# Designing an antibody Fv against YtxJ

The starting design is an antibody Fv modelled against YtxJ, a bacterial redox-active protein of the bacillithiol system.

Starting design: VH: QVQLQESGPGLVKPSETLSLTCTVSGFSSTDYNIHWVRQAPGKGLEWLGVISPEGETAYNTPFTSRLTISVDTSKNQFSLKLSSVTAADTAVYYCARQRQSALAHWGQGTLVTVSS VL: EIVLTQSPDFQSVTPKEKVTITCRASQSVVNNLHWYQQKPDQSPKLLIKHVSTLQSGIPSRFSGSGSGTDFTLTINSLEAEDAATYYCQQTASSLWTFGQGTKLEIK

Target: MPCPGACPTFGSMDWIPLTTLAQLDEVDAASRHKPVLIFKHSTRCNISSGALNRLERAWTPSDDAAQTIFHLDLLAHRDISNAIAERYGVEHESPQVLVIRDGKCVHVAAHLGITYADTLDALAY

Predicted structure:
């Protein structure tokens, strides 16, 4: 399921929808090959849209080719959000990014702490 | 070369508003979050808040009713206003640039004394 | 709010000794834990970001370790110039916090 409101312009992000609990096992498995991003936000919240907009404006086609990124819609999937908090030991916030490597969270940021540069640095490790 | 410089009055009377400016150079104010941190004499560092280039802010909980942080991108300036000050607000005030989740570039700080 | 508690508050140390400073978080901060050094009358200086990444220009006698809630800054073979106050900081939550600081003095 694609991320709502994705724009097909430069800087678009190629999100993988996170819609089932079983996908968290896929996140962990993928993270053993290369770090992966989980972005959690409410699709009907302007504050969440601000953080997403900042990432999307900076995100490049080469980032899309290189990175695996998951999007969680909090309105639809509160159960998955709770499971993420339990699995990785990180308190829920919205918006929030987590970077997973080898099945463990190695970077977290929320609200104004979410930046393109910090996200890319974490994904490069 | 990245530089940040705080400025403002060194003395503020109780109950008035403390007002400071952070002037930045060597980078665009449109690209980085700026944080304000203060340090009371002989005490530790206290995070006050952050502003994004678009003007979005987050404030530390004790300051949500008194603190305003703003940006004027045309002047490469950030501002801090803290209302209803008391002697407890006497401190050195710093602005700092966020990079890679940390504060790698700091201004030199400016002392503000709250005294009658 | 995430509270960071450092130990000790103060330590008087002999040059060339190994010094260990701890930082304990009230909840997991993952690896979003950074260390700063502040010498008298100076601005804080970033020493280590993300637990263990030593910043450019910082001597290799400084190192960091830990994860989750328990973190350590180590100064191996202390130098006189290391007399300073050291702070940990977390950036895992939307509201950032510092530890209360650890002051080191040289005997």
């Amino acid at each position: 399921m694609p991320c709502p409101g994705a724009c097909p312009t430069f800087g678009s992000m190629d999100w993988i929808p996170l819609t089932t609990l079983a996908q968290l096992d896929e996140v962990d498995a993928a993270s053993r090959h290369k770090p992966v991003l989980i972005f959690k936000h409410s699709t009907r919240c302007n504050i969440s849209s601000g953080a997403l907009n900042r990432l999307e404006r900076a995100w490049t086609p080469s980032d899309d080719a290189a990175q695996t990124i998951f999007h969680l819609d909090l309105l639809a999937h509160r159960d998955i959000s709770n499971a993420i908090a339990e699995r990785y030991g990180v308190e829920h916030e919205s918006p929030q990014v987590l970077v997973i490597r080898d099945g463990k969270c190695v970077h977290v940021a929320a609200h104004l702490g979410i930046t393109y540069a910090d996200t890319l640095d974490a994904l490069a490790y | 070369q990245v530089q940040l410089q705080e400025s403002g009055p060194g003395l503020v009377k109780p109950s008035e508003t403390l007002s400071l400016t952070c002037t930045v150079s060597g980078f665009s104010s449109t690209d980085y979050n700026i944080h304000w941190v203060r340090q009371a004499p002989g005490k530790g560092l206290e995070w006050l808040g952050v502003i994004s280039p678009e003007g979005e802010t987050a404030y530390n909980t004790p300051f949500t009713s008194r603190l305003t942080i703003s940006v004027d991108t045309s002047k490469n300036q950030f501002s801090l206003k803290l209302s209803s000050v008391t002697a407890a607000d006497t401190a050195v005030y710093y602005c700092a640039r966020q990079r890679q989740s940390a504060l790698a570039h700091w201004g030199q700080g400016t002392l503000v004394t709250v005294s009658s | 709010e995430i509270v960071l508690t450092q130990s000790p508050d103060f330590q008087s140390v002999t040059p060339k000794e190994k010094v260990t400073i701890t930082c304990r978080a009230s909840q997991s901060v993952v690896n979003n834990l950074h260390w700063y050094q502040q010498k008298p009358d100076q601005s804080p200086k970033l020493l280590i970001k993300h637990v263990s990444t030593l910043q450019s220009g910082i001597p290799s006698r400084f190192s960091g370790s830990g994860s989750g809630t328990d973190f350590t800054l180590t100064i191996n073979s202390l130098e006189a110039e290391d007399a300073a106050t050291y702070y940990c900081q977390q950036t895992a939550s939307s509201l950032w916090t510092f530890g209360q600081g650890t002051k080191l003095e040289i005997k």

Numbering runs sequentially along each chain. Structures and effects alike come from computed predictions and their comparison, with nothing measured.

Heavy-chain N33, V50 and E56 surround target L112, while heavy-chain E54 and E56 form salt bridges with target R57 and R54, respectively. CDR-H3 hydrogen-bonds to target D118 and D121, on a helix. Light-chain V30 and N32 lie against a target strand, and light-chain S94 hydrogen-bonds to target E93.

## Design 1

How is heavy-chain S52->H predicted to change the interaction with the target?

Prediction: It would strengthen it. In CDR-H2, serine only grazes target L112, whereas histidine rests against target R54. The larger ring probably supplies contact that serine cannot reach. This becomes the best design so far.

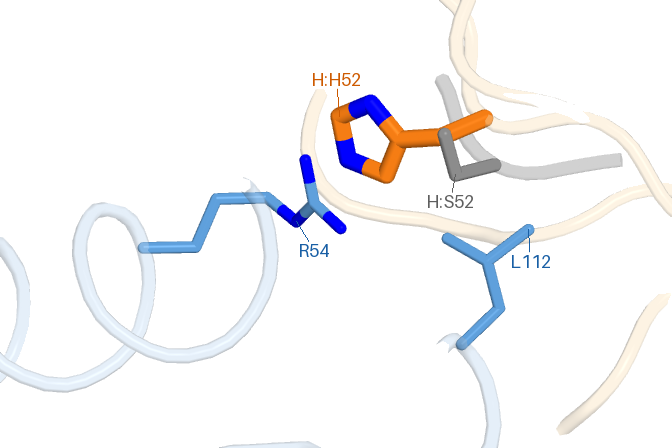
Heavy-chain S52->H near target R54 and L112, with the old side chain gray, the new one orange and target residues blue. Only one of the repeated predictions is pictured each time, with dashes for its possible hydrogen bonds; a bond that most other predictions lack is treated as absent in the text.

## Design 2

Suppose someone swaps in heavy-chain S101->R. Would that be an upgrade for predicted binding?

Prediction: No, a large downgrade. This CDR-H3 serine hydrogen-bonds to target D118 through both backbone and side chain. With arginine, the antibody cannot be placed reliably. Despite a charge that suits aspartate, arginine may be too bulky here. Serine stays.

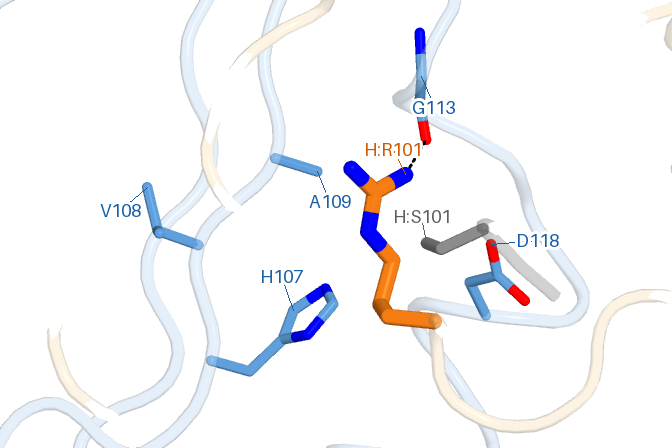
Heavy-chain S101->R with target H107, V108, G113 and D118.

## Design 3

Are heavy-chain H52->Q and Q100->N, with light-chain T91->Y, tolerated without loss of predicted affinity?

Prediction: No, much affinity is lost. Heavy-chain Q52 trades histidine's contact with target R54 for target G50, A51 and L112. Heavy-chain N100, in CDR-H3, lacks glutamine's hydrogen bond to target D121. Light-chain Y91, in CDR-L3, only skims the target, as threonine does.

The links from heavy-chain E56 to target R54 and from the heavy-chain S101 side chain to target D118 also disappear. Blame cannot be assigned to one mutation, and the set is dropped.

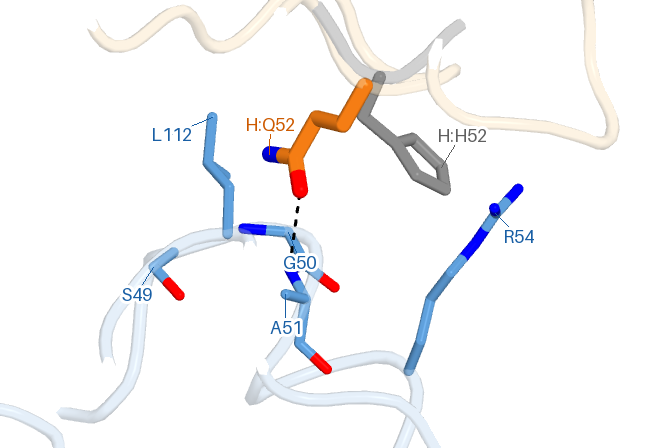
Heavy-chain H52->Q with target G50, A51, R54 and L112.

## Design 4

How would heavy-chain N33->L change the modelled interaction?

Prediction: It would weaken it. This CDR-H1 asparagine hydrogen-bonds to the backbone of target L112. Leucine lies against target L112 and T115, but its side chain cannot make that bond, and the packing apparently does not compensate. Asparagine stays.

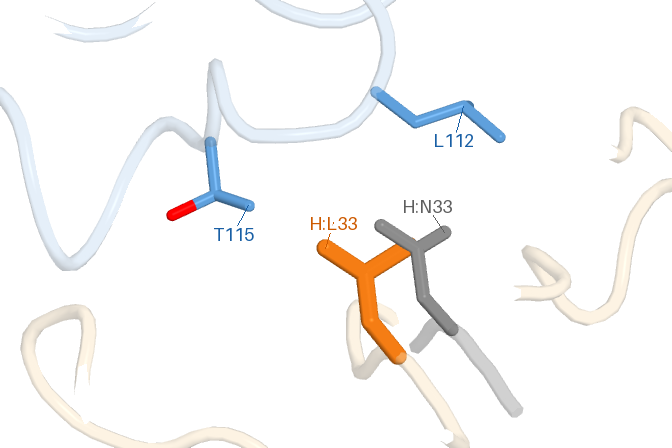
Heavy-chain N33->L beside target L112 and T115.

## Design 5

Suppose light-chain Q27->L, S93->Y and S94->A go in together. Would predicted binding get an upgrade?

Prediction: No, more of a wash. In CDR-L1, L27 still touches target E91 but loses glutamine's hydrogen bond. In CDR-L3, Y93 leans on target E91 and E93, where serine makes little contact, and A94 keeps only the backbone bond to target E93.

Heavy-chain contacts shift too, with its R99 gaining a salt bridge to target D121. Gains and losses may cancel, and none of the mutations is kept.

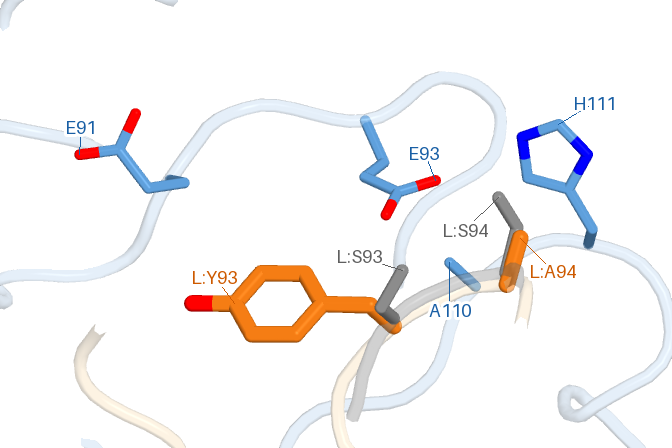
Light-chain S94->A and S93->Y with target E91, E93, A110 and H111.

## Design 6

Is heavy-chain H52->D tolerated without loss of computed affinity?

Prediction: No, affinity is lost. Aspartate replaces histidine's packing against target R54 with a salt bridge and touches target L112, but heavy-chain E54 and E56 both lose their bridges to that arginine. A third acid in CDR-H2 probably competes with its neighbours. Histidine stays.

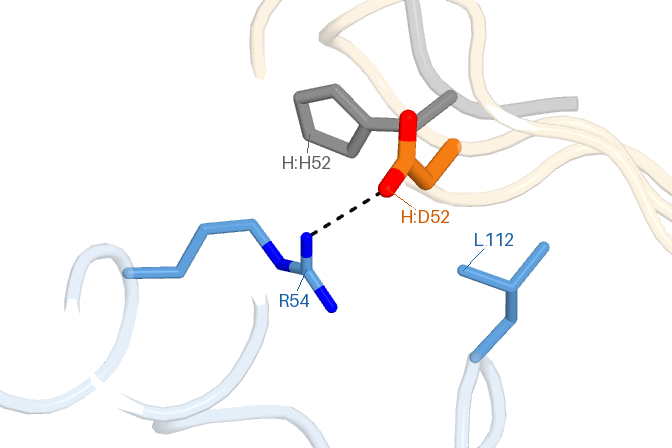
Heavy-chain H52->D beside target R54 and L112.

## Design 7

What is heavy-chain S101->N expected to do to the interaction?

Prediction: It would weaken it. Asparagine preserves serine's bonds to target D118 and adds one to the backbone of target G113, though heavy-chain Q100 stops packing against target D118. These contacts do not clearly explain the loss, but alongside the arginine result it suggests limited room. Serine stays.

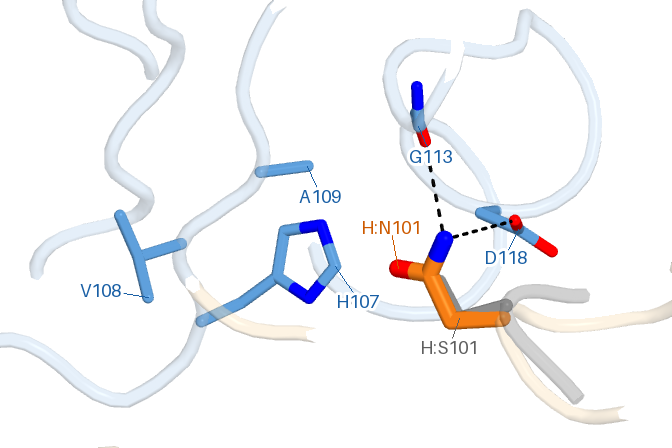
Heavy-chain S101->N with target H107, G113 and D118.

## Design 8

Suppose someone introduces light-chain S94->Q. Is that an upgrade for modelled binding?

Prediction: No, it comes out about even. Glutamine keeps the backbone bond to target E93 and the packing against target A110 and H111. Serine's side-chain bond to target E93 is lost, so it appears dispensable. The mutation is not carried forward.

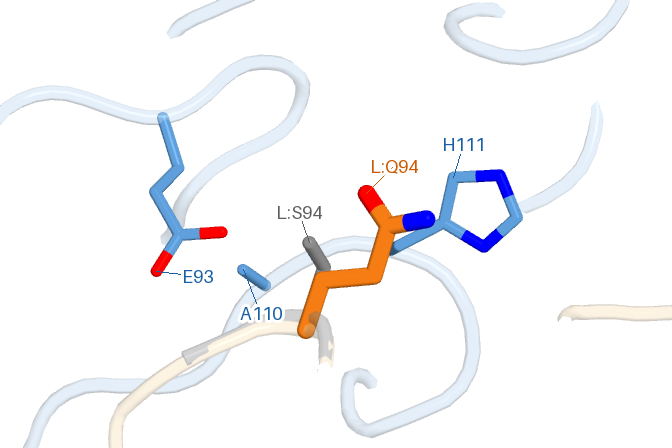
Light-chain S94->Q with target E93, A110 and H111.

## Design 9

Is light-chain S94->N tolerated without loss of predicted affinity?

Prediction: No, affinity drops. Like glutamine, asparagine keeps only the backbone bond to target E93. However, it also loses contact with target A110, and light-chain N32 no longer packs against target V108. Poorer contact with this strand may explain the difference. Serine stays.

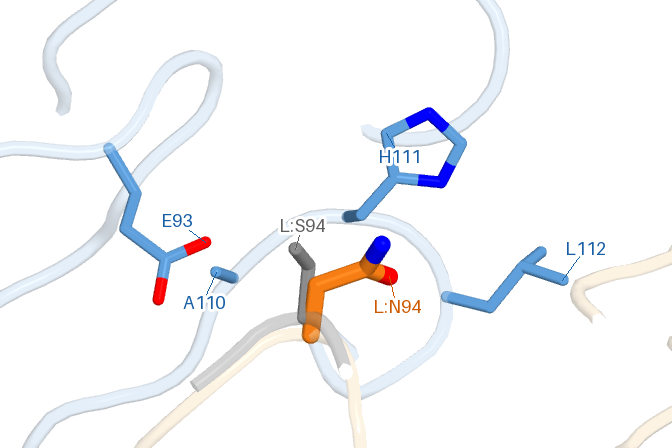
Light-chain S94->N with target E93, A110, H111 and L112.

## Design 10

How would heavy-chain S101->G change the computed interaction?

Prediction: It likely wouldn't change it. Glycine gives up the side-chain bond to target D118 but keeps the backbone one, and heavy-chain Q98 gains a bond to the same aspartate. Small size seems to matter more here than the hydroxyl. The best design so far retains serine.

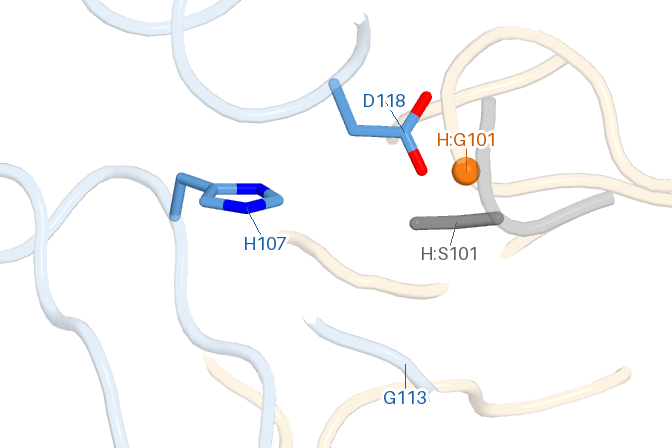
Heavy-chain S101->G with target H107, G113 and D118.

## Design 11

Suppose someone swaps in light-chain V30->Y. Would that upgrade predicted binding?

Prediction: No, it is a steep downgrade. This CDR-L1 valine nestles against target C105, V106 and V108. With tyrosine, no dependable arrangement of the complex emerges, plausibly because the ring is too large for that nonpolar contact. Valine stays.

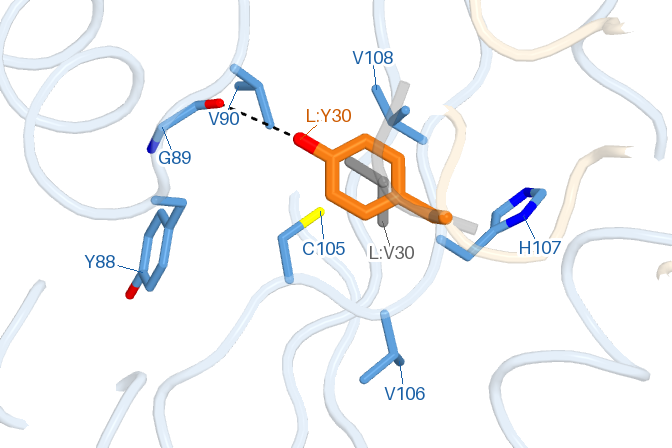
Light-chain V30->Y with target V90, C105, V106 and V108.

## Design 12

Is heavy-chain Q100->N alone tolerated without loss of modelled affinity?

Prediction: Yes, and affinity even improves. Asparagine keeps the bond to target D121, and a backbone hydrogen bond replaces the packing against target D118. Heavy-chain Q98 gains bonds to target G113 and D118, and light-chain S28 to target G89, while light-chain Q27 eases off target E91.

The shorter amide may seat CDR-H3 better. This becomes the best design so far, suggesting that the loss in design 3 arises from its other mutations or their combination.

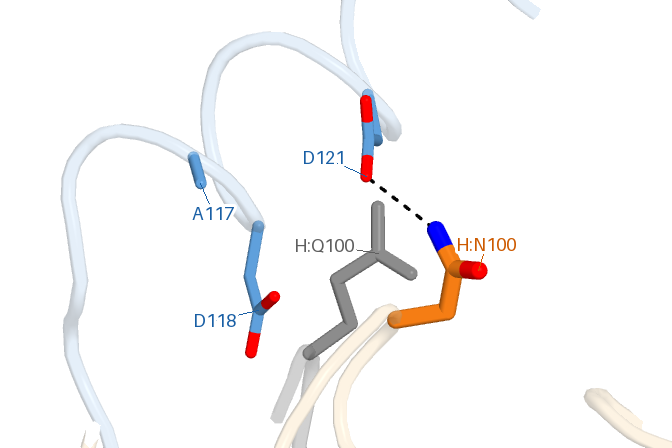
Heavy-chain Q100->N with target A117, D118 and D121.

## Design 13

How would heavy-chain E54->Q and E56->W, plus light-chain N31->V, change the predicted interaction?

Prediction: They would weaken it greatly. Beforehand, both CDR-H2 glutamates pair with target R54, heavy-chain E54 also pairs with target R57, and N31 in CDR-L1 touches target V106. The variant's placement is too uncertain to assign contacts. Lost charge pairing is a likely cause, though no mutation is isolated. All are dropped.

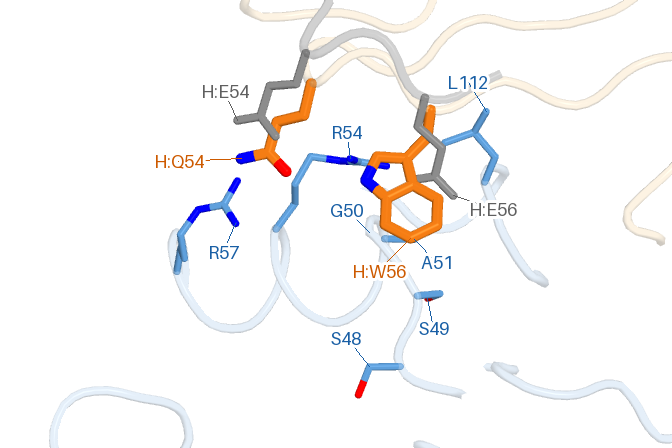
Heavy-chain E56->W and E54->Q, overlaid on the earlier design's pose, with target R54, R57 and L112.

## Design 14

Suppose heavy-chain Q98->H joins light-chain N31->W and S94->Y. Would that be an upgrade for computed binding?

Prediction: No, a large downgrade. In CDR-H3, H98 still bonds to target D118 but merely touches target G113, where glutamine bonds. Light-chain W31 retains contact with target V106. Light-chain Y94 loses the side-chain bond to target E93 as light-chain S93 gains one, and heavy-chain N100 loses its bond to target D121.

Three bulkier residues may strain the fit, but these modest shifts do not fully explain so large a loss. None is kept.

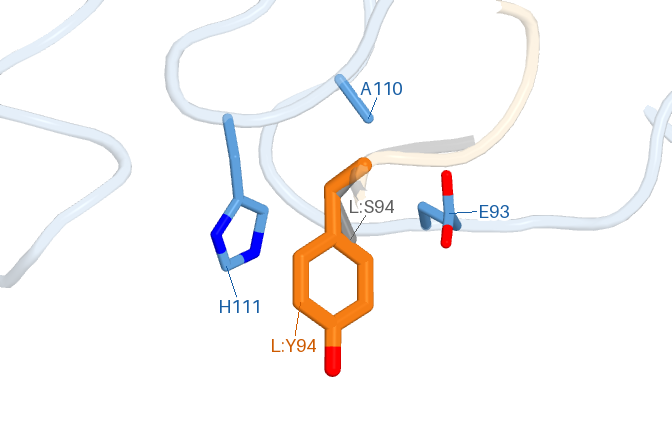
Light-chain S94->Y with target E93, A110 and H111.

## Design 15

Is heavy-chain P53->V tolerated without loss of expected affinity?

Prediction: No, affinity falls sharply. Proline makes no lasting contact with the target, yet with valine the antibody has no reliable placement. Contacts do not explain this; proline may shape CDR-H2 so that its neighbours reach the target's arginines. Proline stays.

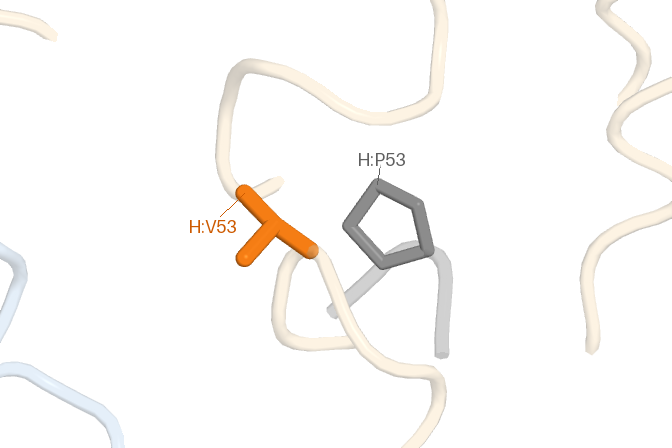
Heavy-chain P53->V, with no target residue near enough to show.

## Design 16

How would heavy-chain S29->D and L103->F, with light-chain Q27->R, change the modelled interaction?

Prediction: They would strengthen it. Light-chain R27 lies against target E91, which glutamine now only brushes. The opposite charges may help, although no salt bridge appears. Heavy-chain positions 29 (CDR-H1) and 103 (CDR-H3) make no consistent target contact before or after, but could act indirectly. The credit belongs to the set, and all three are carried forward.

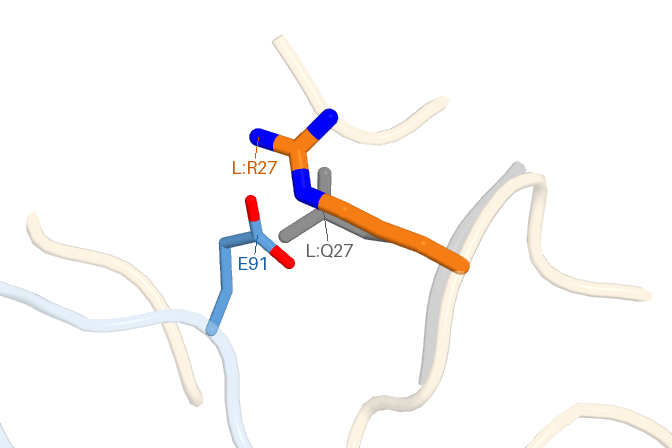
Light-chain Q27->R beside target E91.

## Design 17

Suppose someone swaps in heavy-chain N100->D and S101->D, with light-chain S28->W. Would predicted binding get an upgrade?

Prediction: No, a severe downgrade. Both aspartates keep backbone bonds to target D118. However, heavy-chain D100 puts a like charge beside target D121 in place of a hydrogen bond, and heavy-chain D101 touches target H107 while losing serine's side-chain bond. In CDR-L1, W28 loses the bond to target G89.

Light-chain V30 and H50 also lose their links to target V90 and H107. Charge repulsion is a plausible cause, though the tryptophan may contribute. The set is dropped.

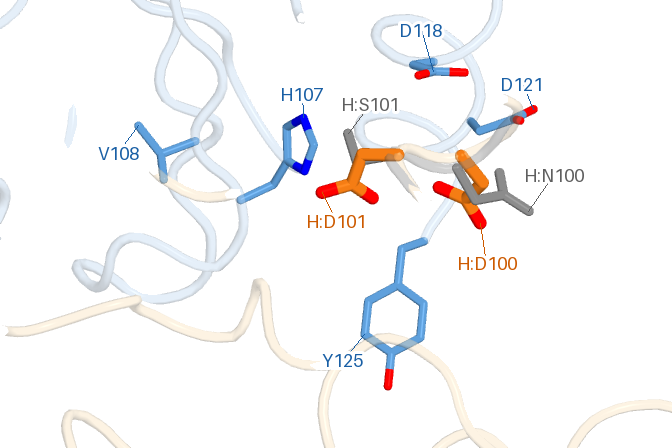
Heavy-chain N100->D and S101->D with target H107, D118 and D121.

## What this target wants

Design 16 is the overall best, with far better predicted binding than the start and a confidently modelled interface. It carries heavy-chain S29->D, S52->H, Q100->N and L103->F, and light-chain Q27->R.

Final design: VH: QVQLQESGPGLVKPSETLSLTCTVSGFSDTDYNIHWVRQAPGKGLEWLGVIHPEGETAYNTPFTSRLTISVDTSKNQFSLKLSSVTAADTAVYYCARQRNSAFAHWGQGTLVTVSS VL: EIVLTQSPDFQSVTPKEKVTITCRASRSVVNNLHWYQQKPDQSPKLLIKHVSTLQSGIPSRFSGSGSGTDFTLTINSLEAEDAATYYCQQTASSLWTFGQGTKLEIK

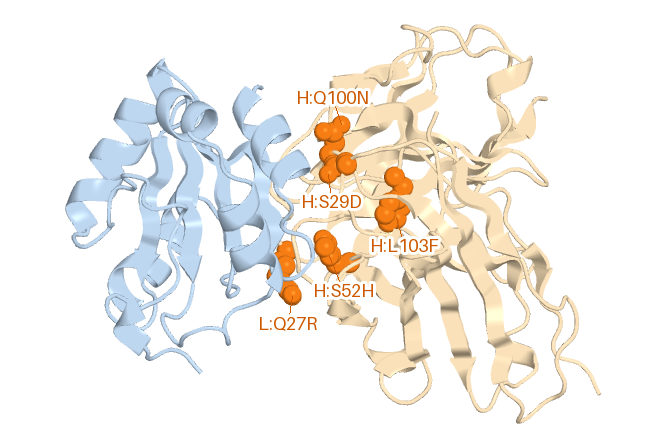
The final complex, with the target pale blue, the binder pale orange and side chains that differ from the start as orange spheres.

Facing target R54 and R57, the predictions favor histidine at heavy-chain 52, proline at 53 and, on evidence from combined mutations, glutamates at 54 and 56. Near target L112, they favor hydrogen-bonding asparagine over leucine at heavy-chain 33. Against target D118 and D121, they favor neutral amides at heavy-chain Q98 and N100, with a small serine or glycine at 101.

Along the target strand, they favor compact, nonpolar light-chain V30. Light-chain 94 bonds to target E93 through its backbone and accepts serine or glutamine better than asparagine.

The predictions argue against bulk at heavy-chain 101 or light-chain 30, an extra acid at heavy-chain 52 and, less certainly, acids in CDR-H3 facing the target's aspartates.